Client: The surface my antibody Fv covers is a patch of helices and loops, part hydrophobic and part basic, on an AlpA family transcriptional regulator from Burkholderiaceae.

The target is: MPVSADNAKATVGKIARLPRVEELTGLKHSSIHNRMNKRSKYYDPTFPQSFSLGADGGAVGWDEEKVMAWVAARGATRPK

The starting design is: VH: EVTLKESGPALVKPTQTLTLTCTFSGFSLSAPFVGVGWIRQPPGKALEWLANIYSNDVELYNPSLKNRLTISKDTSKNQVVLTMTNMDPVDTATYYCARWKNFRFDVWGQGTMVTVSS VL: DIQMTQSPSSLSASVGDRVTITCLASEDIDDELAWYQQKPGKAPKLLIYAARNLESGVPSRFSGSGSGTDYTLTISSLQPEDFATYYCQQYVAIPITFGGGTKVEIK

Co-folded model of the target and the binder:
């Protein structure tokens, strides 16, 4: 069953899966989860939210450009 | 130049609702990674964070005050509004709004003193 | 809540002295710490973010150091305009919390 990618990803270029997001951010899966989770005290409102890649909602992805933009913004707050 | 200015009543009676407006210029709440926060400081005491609102419409509240606080924005007017219910004399403080950008409060308003007394 | 404990609560120093202020977090905050200066009757001013990065326009005599739970603000050569109260602030967890402040008085 085709994902309605045109509707959900009209503004999304590359899609990053969890291993790529871990590579780009330097964060482990649990840290990524906590930054996305509104119930976590570590919730980060600016961290990119994942979206479903399939109709069943099992597979998730991130907009890689938004992940890289978040990384750049974090880098602006840390020494290079 | 980025500026923020707080406005609202200087005197509020106990149990009343306080409404404060932050009017800002030199930036837009539509830009990514930008927000506005409210922080208060009782006379002679430390700073206490109250709430943030972000360009992506997310609202964050200090959990100890969550049931009393509402933060909202009007991006077209460059305004952020804080409402705090059931005011008490212990809420007497200077109230600041400040820009949250790149994970820090980089520009602050001058503050407005709010006294809560009968 | 992450408690931020500053020490000392106050200090007196002479112009030209090296001043050190410490901030202890109740849990690891991974360098997500800012320092603010507040002069009497004025709003706080951001000095340092991410534990050690100077905000634009802040004199180089200010520096930040530390990691984990232990952080330090240093003024390498105290100037008359540096008398103020200094606050640390963590931004790793909700609620955002500030230290109790350190008042620096010039002898």
């Amino acid at each position: 069953m085709p994902v309605s990618a045109d509707n959900a990803k009209a503004t999304v270029g590359k899609i990053a899966r969890l291993p790529r997001v871990e590579e780009l951010t330097g964060l482990k899966h649990s840290s990524i989860h906590n930054r996305m989770n509104k119930r976590s005290k570590y919730y980060d409102p600016t961290f990119p939210q994942s979206f479903s890649l399939g109709a069943d909602g099992g597979a998730v992805g991130w907009d890689e450009e938004k992940v890289m933009a978040w990384v750049a913004a974090r880098g602006a707050t840390r020494p290079k | 130049e980025v500026t923020l200015k707080e406005s609202g009543p200087a005197l509020v009676k106990p149990t009343q609702t306080l409404t404060l407006t932050c009017t800002f210029s030199g930036f837009s709440l539509s830009a990514p990674f930008v927000g506005v926060g409210w922080i208060r400081q009782p006379p002679g005491k430390a700073l206490e964070w109250l709430a943030n609102i972000y360009s992506n419409d997310v609202e964050l509240y200090n959990p100890s005050l969550k049931n009393r606080l509402t933060i909202s924005k009007d991006t077209s007017k460059n305004q952020v509004v804080l409402t705090m219910t059931n005011m008490d004399p212990v809420d007497t403080a200077t109230y600041y709004c400040a820009r949250w950008k790149n994970f820090r409060f980089d520009v602050w308003g001058q503050g407005t003193m709010v006294t809560v007394s009968s | 809540d992450i408690q931020m404990t500053q020490s000392p609560s106050s200090l007196s120093a002479s112009v030209g002295d090296r001043v050190t202020i410490t901030c202890l977090a109740s849990e690891d905050i991974d360098d997500e710490l800012a320092w603010y200066q507040q002069k009497p009757g004025k709003a706080p001013k951001l000095l340092i973010y991410a534990a050690r990065n100077l905000e634009s326009g802040v004199p180089s005599r200010f520096s930040g150091s530390g990691s984990g739970t232990d952080y330090t603000l240093t003024i390498s050569s105290l100037q008359p305009e540096d008398f103020a109260t200094y606050y640390c602030q963590q931004y790793v967890a909700i609620p955002i919390t500030f230290g109790g402040g350190t008042k620096v008085e010039i002898k």

Consultant: H: and L: mark the binder's heavy and light chains, each numbered sequentially; unprefixed residues are the target's. All structures and binding effects here are computed estimates, awaiting experimental confirmation.

Client: What affinity change is expected from V to T at position H:34 with K to H at position H:101?

Consultant: A predicted increase, so this mutant becomes the current lead. Neither position steadily touches the target before or after, and L:D31 loses its salt bridge to R78, so the contacts don't explain the gain.

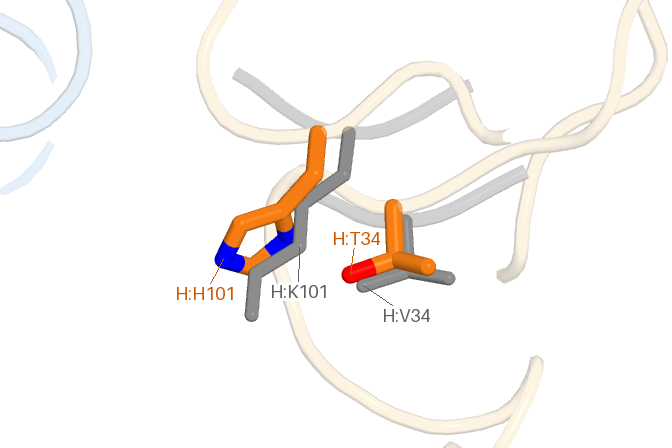
V to T at H:34 and K to H at H:101, old side chains gray and new orange, with no target residues (otherwise blue) near enough to draw. Dashes in these pictures mark polar contacts in a single prediction; the text follows the consensus of the predictions, so the two can differ.

Client: Does I to T at position L:94 improve complementarity?

Consultant: No, predicted binding is about the same, and the lead stays. Threonine gives up packing against K41 but keeps the hydrogen bond between their backbones, which may matter more.

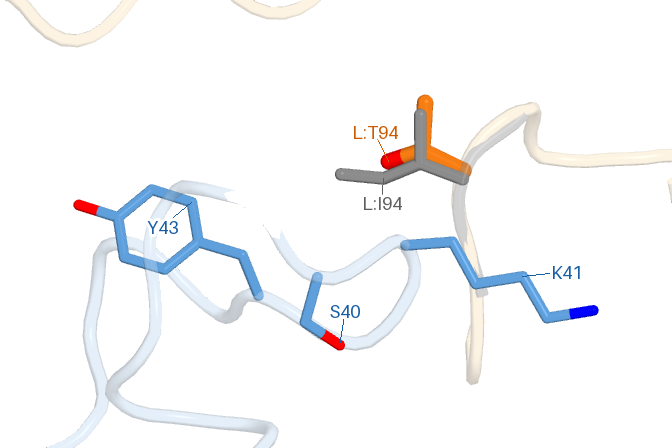
I to T at L:94, beside S40, K41 and Y43.

Client: Would Y to M at position H:54 with R to H at position L:52 compromise the binder's hold?

Consultant: Yes, severely, in the prediction. The mutant cannot be reliably placed on the target. H:Y54 rests on P45 and T46 in the lead, while L:R52 has no steady contact, so I suspect the lost ring, though this pair cannot establish that.

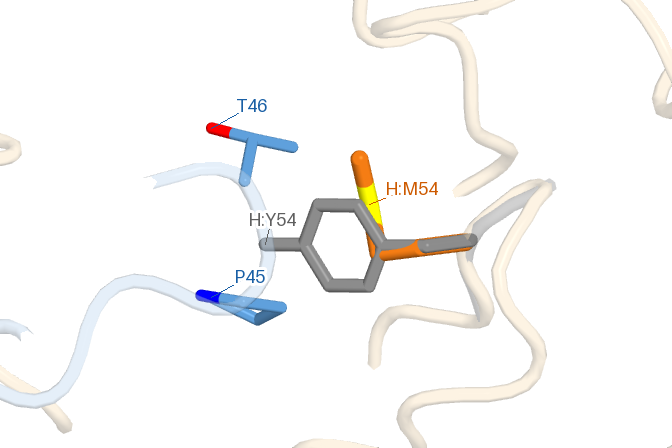
Y to M at H:54, overlaid on the earlier pose beside P45 and T46.

Client: Assess whether I to F at position L:96 damages binding.

Consultant: It doesn't; modelled binding improves, and the mutation joins the current lead. Neither side chain makes steady target contact. The larger ring might support the binding loops from within, but that is conjecture.

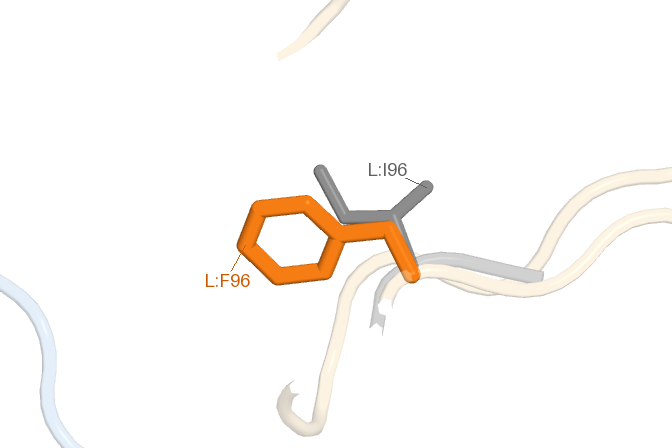
I to F at L:96, with no target residue close enough to draw.

Client: Is a mutant with V to L at position L:92 and F to I at position L:96 a weaker or stronger partner?

Consultant: Apparently neither, as modelled, so the lead stands. Leucine lies against Y42 as valine does, H:F103 gains contact with D44, and L:96 still has no steady partner. Leucine may offset the cost of undoing the previous mutation.

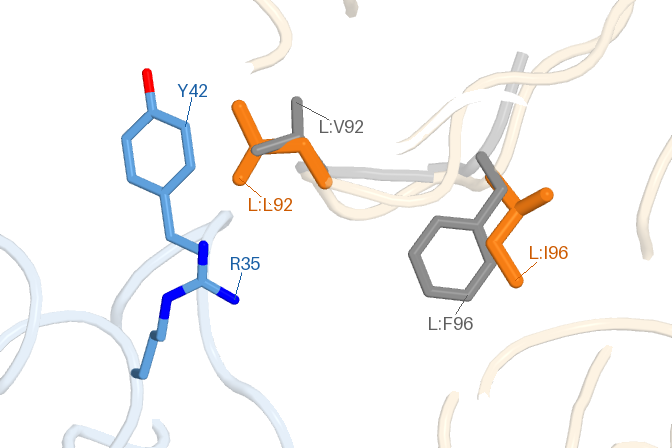
V to L at L:92 and F to I at L:96, with R35 and Y42.

Client: How should affinity respond to V to L at position H:58 with N to I at position H:102?

Consultant: It is predicted to fall. H:58 still touches P45 and H:102 still touches A73, so the extra hydrophobic bulk finds no new partner. The contacts don't show which mutation costs.

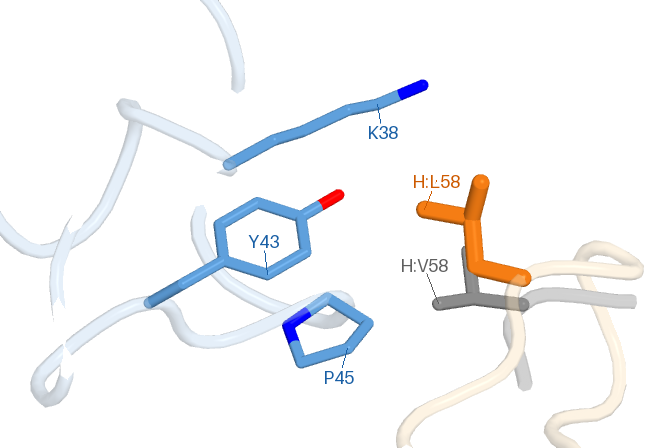
V to L at H:58, near K38, Y43 and P45.

Client: Do F to V at position H:33 and F to H at position H:103 improve the fit?

Consultant: No, computed binding worsens, despite new light-chain polar contacts. H:F33 spans T46, A69, W70 and A73, whereas valine reaches only T46. Histidine preserves the contacts of H:103 with W70, A73 and R74, so the smaller H:33 seems the likelier cause.

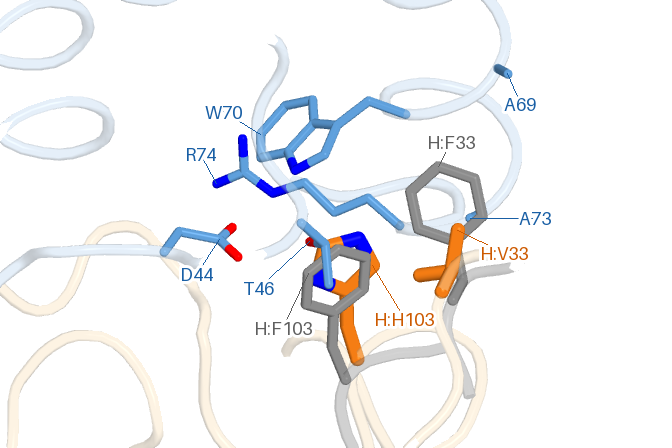
F to V at H:33 and F to H at H:103, with T46, A69, W70, A73 and R74.

Client: Would F to L at position H:103 with E to D at position L:32 loosen the hold?

Consultant: Unlikely; it is predicted to tighten, and both enter the current lead. Leucine lets go of A73 but stays against W70 and R74, and the shorter aspartate retains salt bridges to R35 and R74. Meanwhile H:R104 gains a hydrogen bond to the A73 backbone, L:D30 a salt bridge to K80, and L:D31 contact with T77, perhaps because the loops settle closer.

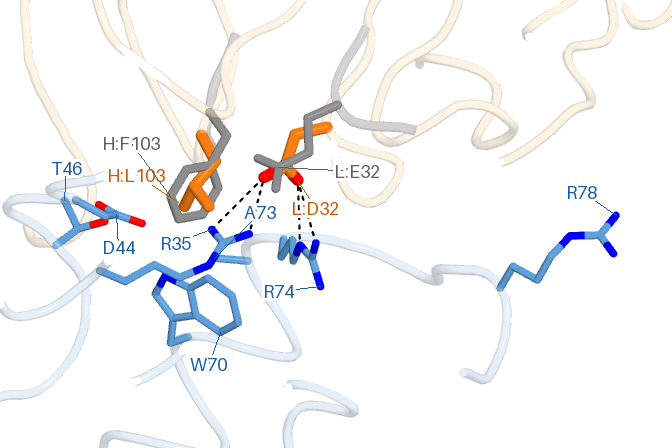
F to L at H:103 and E to D at L:32, with R35, W70, A73 and R74.

Client: Do V to W at position H:58 and Y to S at position L:49 damage binding?

Consultant: They do; predicted binding suffers greatly, with no dependable bound arrangement. H:V58 sits against P45, where tryptophan may be too bulky. The framework residue L:Y49 only grazes R74 and G75, but its loss could contribute.

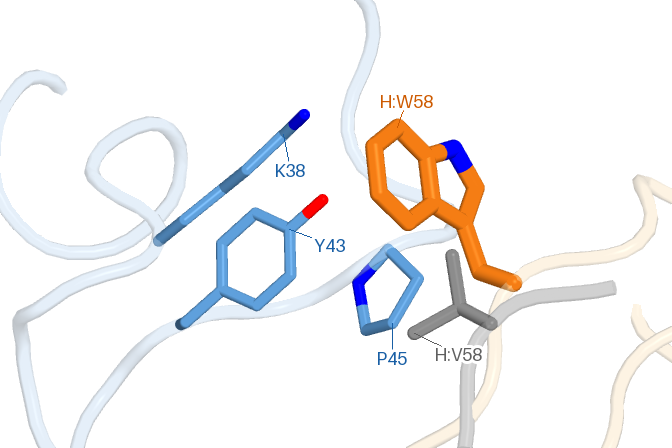
V to W at H:58, near K38, Y43 and P45.

Client: Do D to M at position L:32 and R to T at position L:52 make a weaker or stronger partner?

Consultant: Far weaker, by prediction, and its placement is uncertain. Methionine cannot form the salt bridges of L:D32 to R35 and R74. L:R52 lies against R78 despite their like charges, so either mutation may remove something useful.

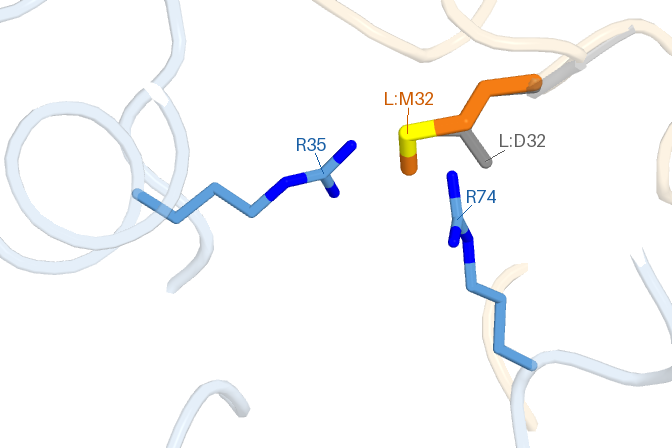
D to M at L:32, overlaid on the earlier pose beside R35 and R74.

Client: What is the expected affinity change for Y to M at position H:54 alone?

Consultant: A large predicted decrease, with no convincing pose, so this mutation suffices to do the harm. Aromatic rings stack well on proline, and flexible methionine probably cannot replace that flat face over P45 and T46.

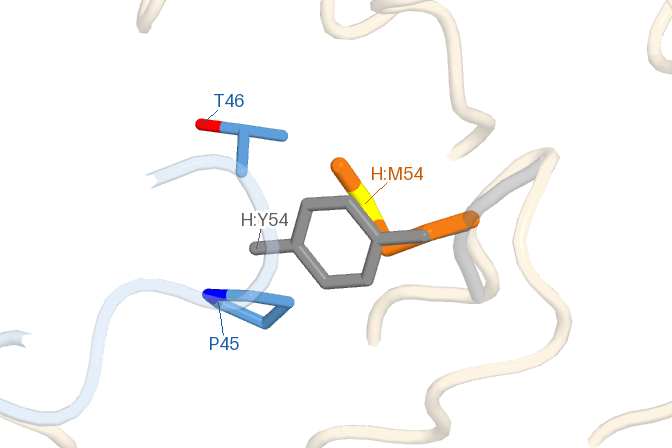
Y to M at H:54, superimposed on the earlier pose with P45 and T46.

Client: Is complementarity improved by N to M at position H:56 with V to W at position H:58?

Consultant: No, modelled binding is far worse, and no clear complex emerges. Methionine lacks the amide with which H:N56 hydrogen-bonds to the P45 backbone, and tryptophan may crowd that same proline. Their effects can't be separated here.

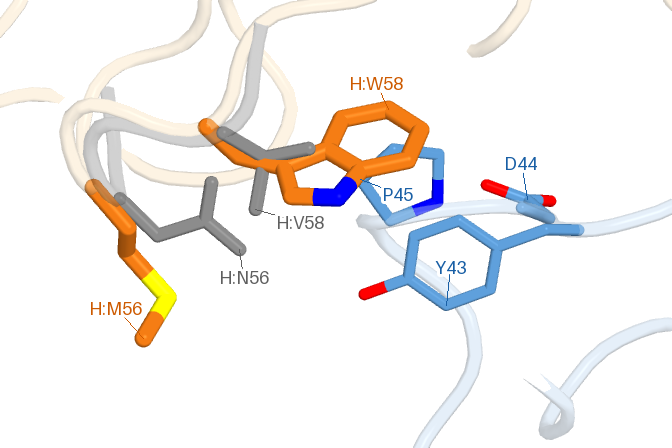
N to M at H:56 and V to W at H:58, overlaid on the earlier pose near Y43, D44 and P45.

Client: Would F to V at position H:33 with L to I at position H:103 compromise the hold?

Consultant: Yes, the predicted loss is large. Isoleucine keeps W70 and R74 and adds A73, but valine again loses A69, W70 and A73. That repetition points to H:33, although neither mutant isolates it.

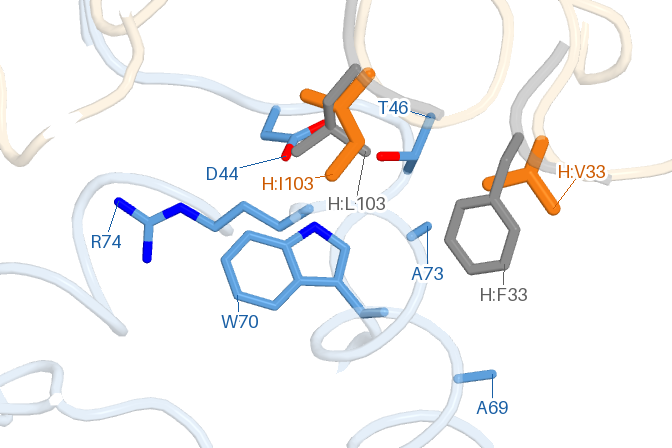
F to V at H:33 and L to I at H:103, with T46, A69, W70, A73 and R74.

Client: Assess whether L to Q at position H:103 with A to E at position L:93 harms binding.

Consultant: It does; computed binding drops sharply, leaving no trustworthy pose. Polar glutamine may suit W70 less than leucine does, and glutamate may not fit where L:A93 nestles against K41 and Y42.

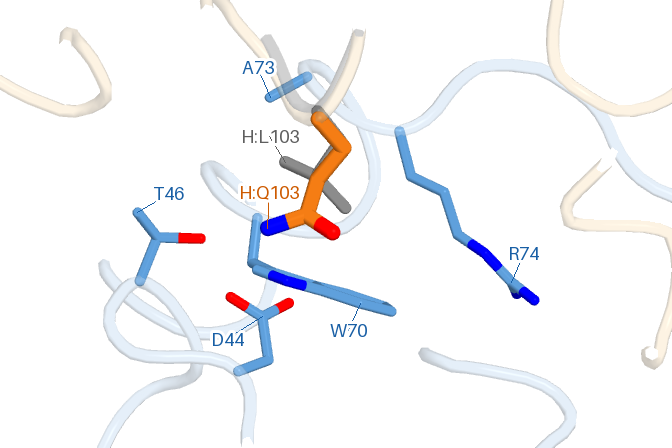
L to Q at H:103, overlaid on the earlier pose near W70, A73 and R74.

Client: Is the binder weaker or stronger with D to F at position L:32 and I to T at position L:94?

Consultant: Neither, as modelled, so the lead remains. Phenylalanine trades the salt bridges for packing against R35, W70 and R74, while threonine keeps the backbone bond to K41 and adds another hydrogen bond there. An aromatic face can pair with arginine, which may compensate for the missing charge.

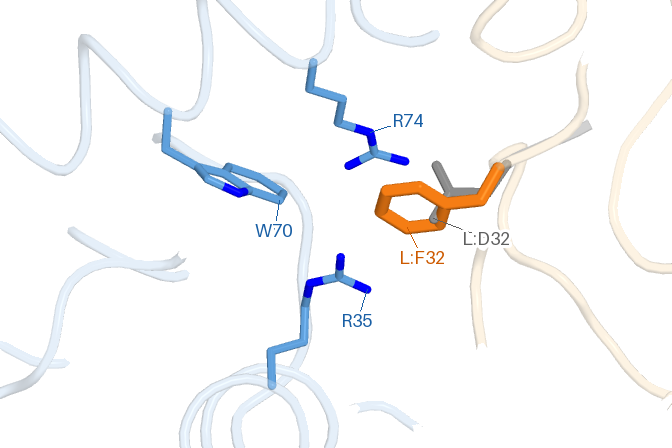
D to F at L:32, with R35, W70 and R74.

Client: What affinity change do you expect from L to F at position H:103?

Consultant: None to speak of is predicted, and leucine stays. The ring adds D44 and A73 to W70 and R74, while contacts elsewhere come and go. Since this reversal is about neutral, the earlier paired gain probably owes more to L:D32.

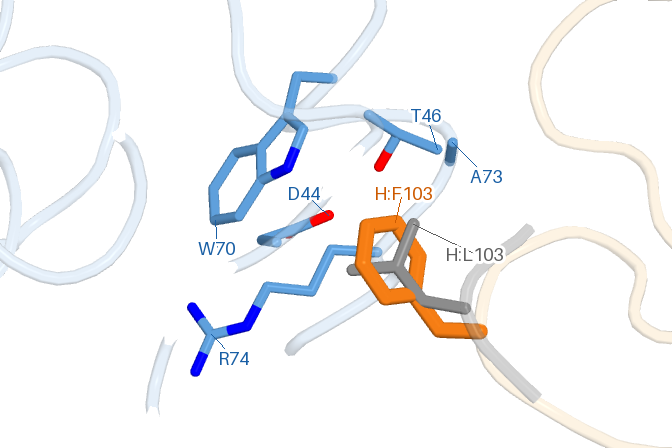
L to F at H:103, with D44, W70, A73 and R74.

Client: Do L to V at position H:60 and A to G at position L:93 improve complementarity?

Consultant: No, predicted binding is essentially unchanged, and neither is kept. H:60 shifts from P45 to Y43, and glycine only brushes K41 and Y42. New contacts, including H:V58 with Y43, may balance those lost by L:D30 and L:D31.

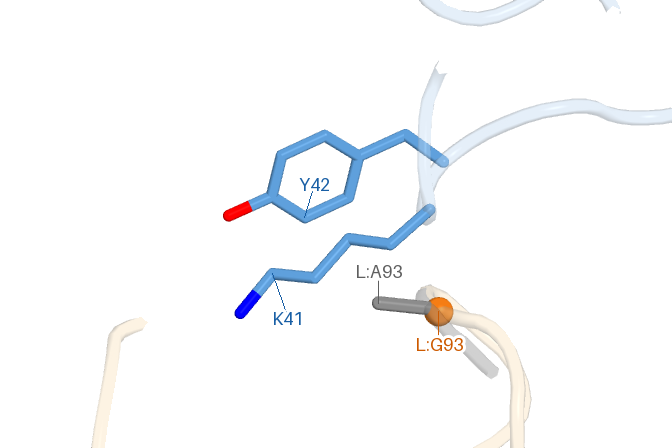
A to G at L:93, beside K41 and Y42.

Client: Would Y to F at position H:54 with V to F at position L:92 weaken the hold?

Consultant: Yes, drastically in the model, with no reliable placement. H:54 keeps the ring that covers P45 and T46 but loses its hydroxyl, while L:92 gains bulk beside Y42. Either could be responsible.

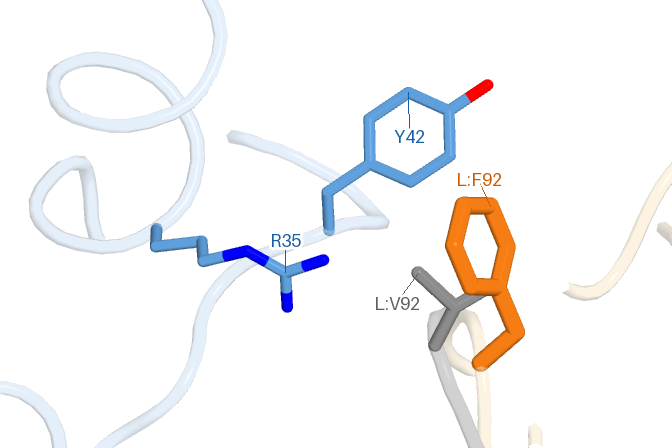
V to F at L:92, near R35 and Y42.

Client: Which design comes out best overall?

Consultant: The current lead, carrying H:T34, H:H101, H:L103, L:D32 and L:F96. It is predicted to bind far better than the start, with a confidently modelled interface.

Its sequence is: VH: EVTLKESGPALVKPTQTLTLTCTFSGFSLSAPFTGVGWIRQPPGKALEWLANIYSNDVELYNPSLKNRLTISKDTSKNQVVLTMTNMDPVDTATYYCARWHNLRFDVWGQGTMVTVSS VL: DIQMTQSPSSLSASVGDRVTITCLASEDIDDDLAWYQQKPGKAPKLLIYAARNLESGVPSRFSGSGSGTDYTLTISSLQPEDFATYYCQQYVAIPFTFGGGTKVEIK

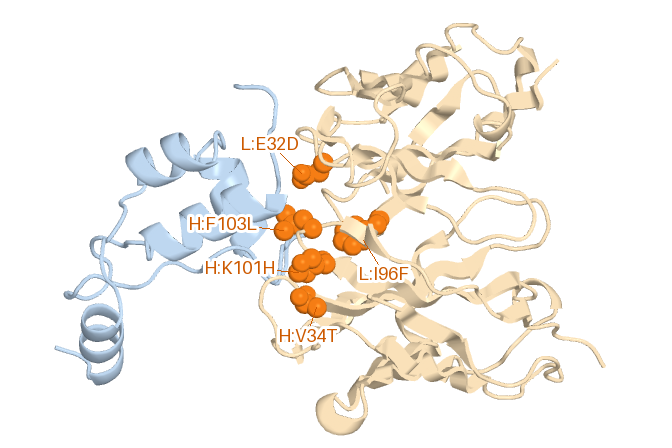
The final complex, target pale blue and binder pale orange, with side chains that differ from the start as orange spheres.

Client: So what does this target want from a binder?

Consultant: The predictions favor tyrosine at H:54 over P45 and T46, the most directly supported preference, and phenylalanine at H:33 across T46, A69, W70 and A73. H:103 suits leucine or phenylalanine against W70 and R74. At L:32, aspartate pairs with R35 and R74, though phenylalanine does about as well alongside L:T94. They also favor keeping L:F96 and the pair H:T34 and H:H101, none of which steadily touches the target.

Preserve H:N56 and a compact H:58 around P45, and the backbone bond from L:94 to K41. Avoid methionine at H:54. On the less certain evidence of paired mutations, also avoid valine at H:33, tryptophan at H:58, polar residues at H:103, methionine at L:32, phenylalanine at L:92 and glutamate at L:93.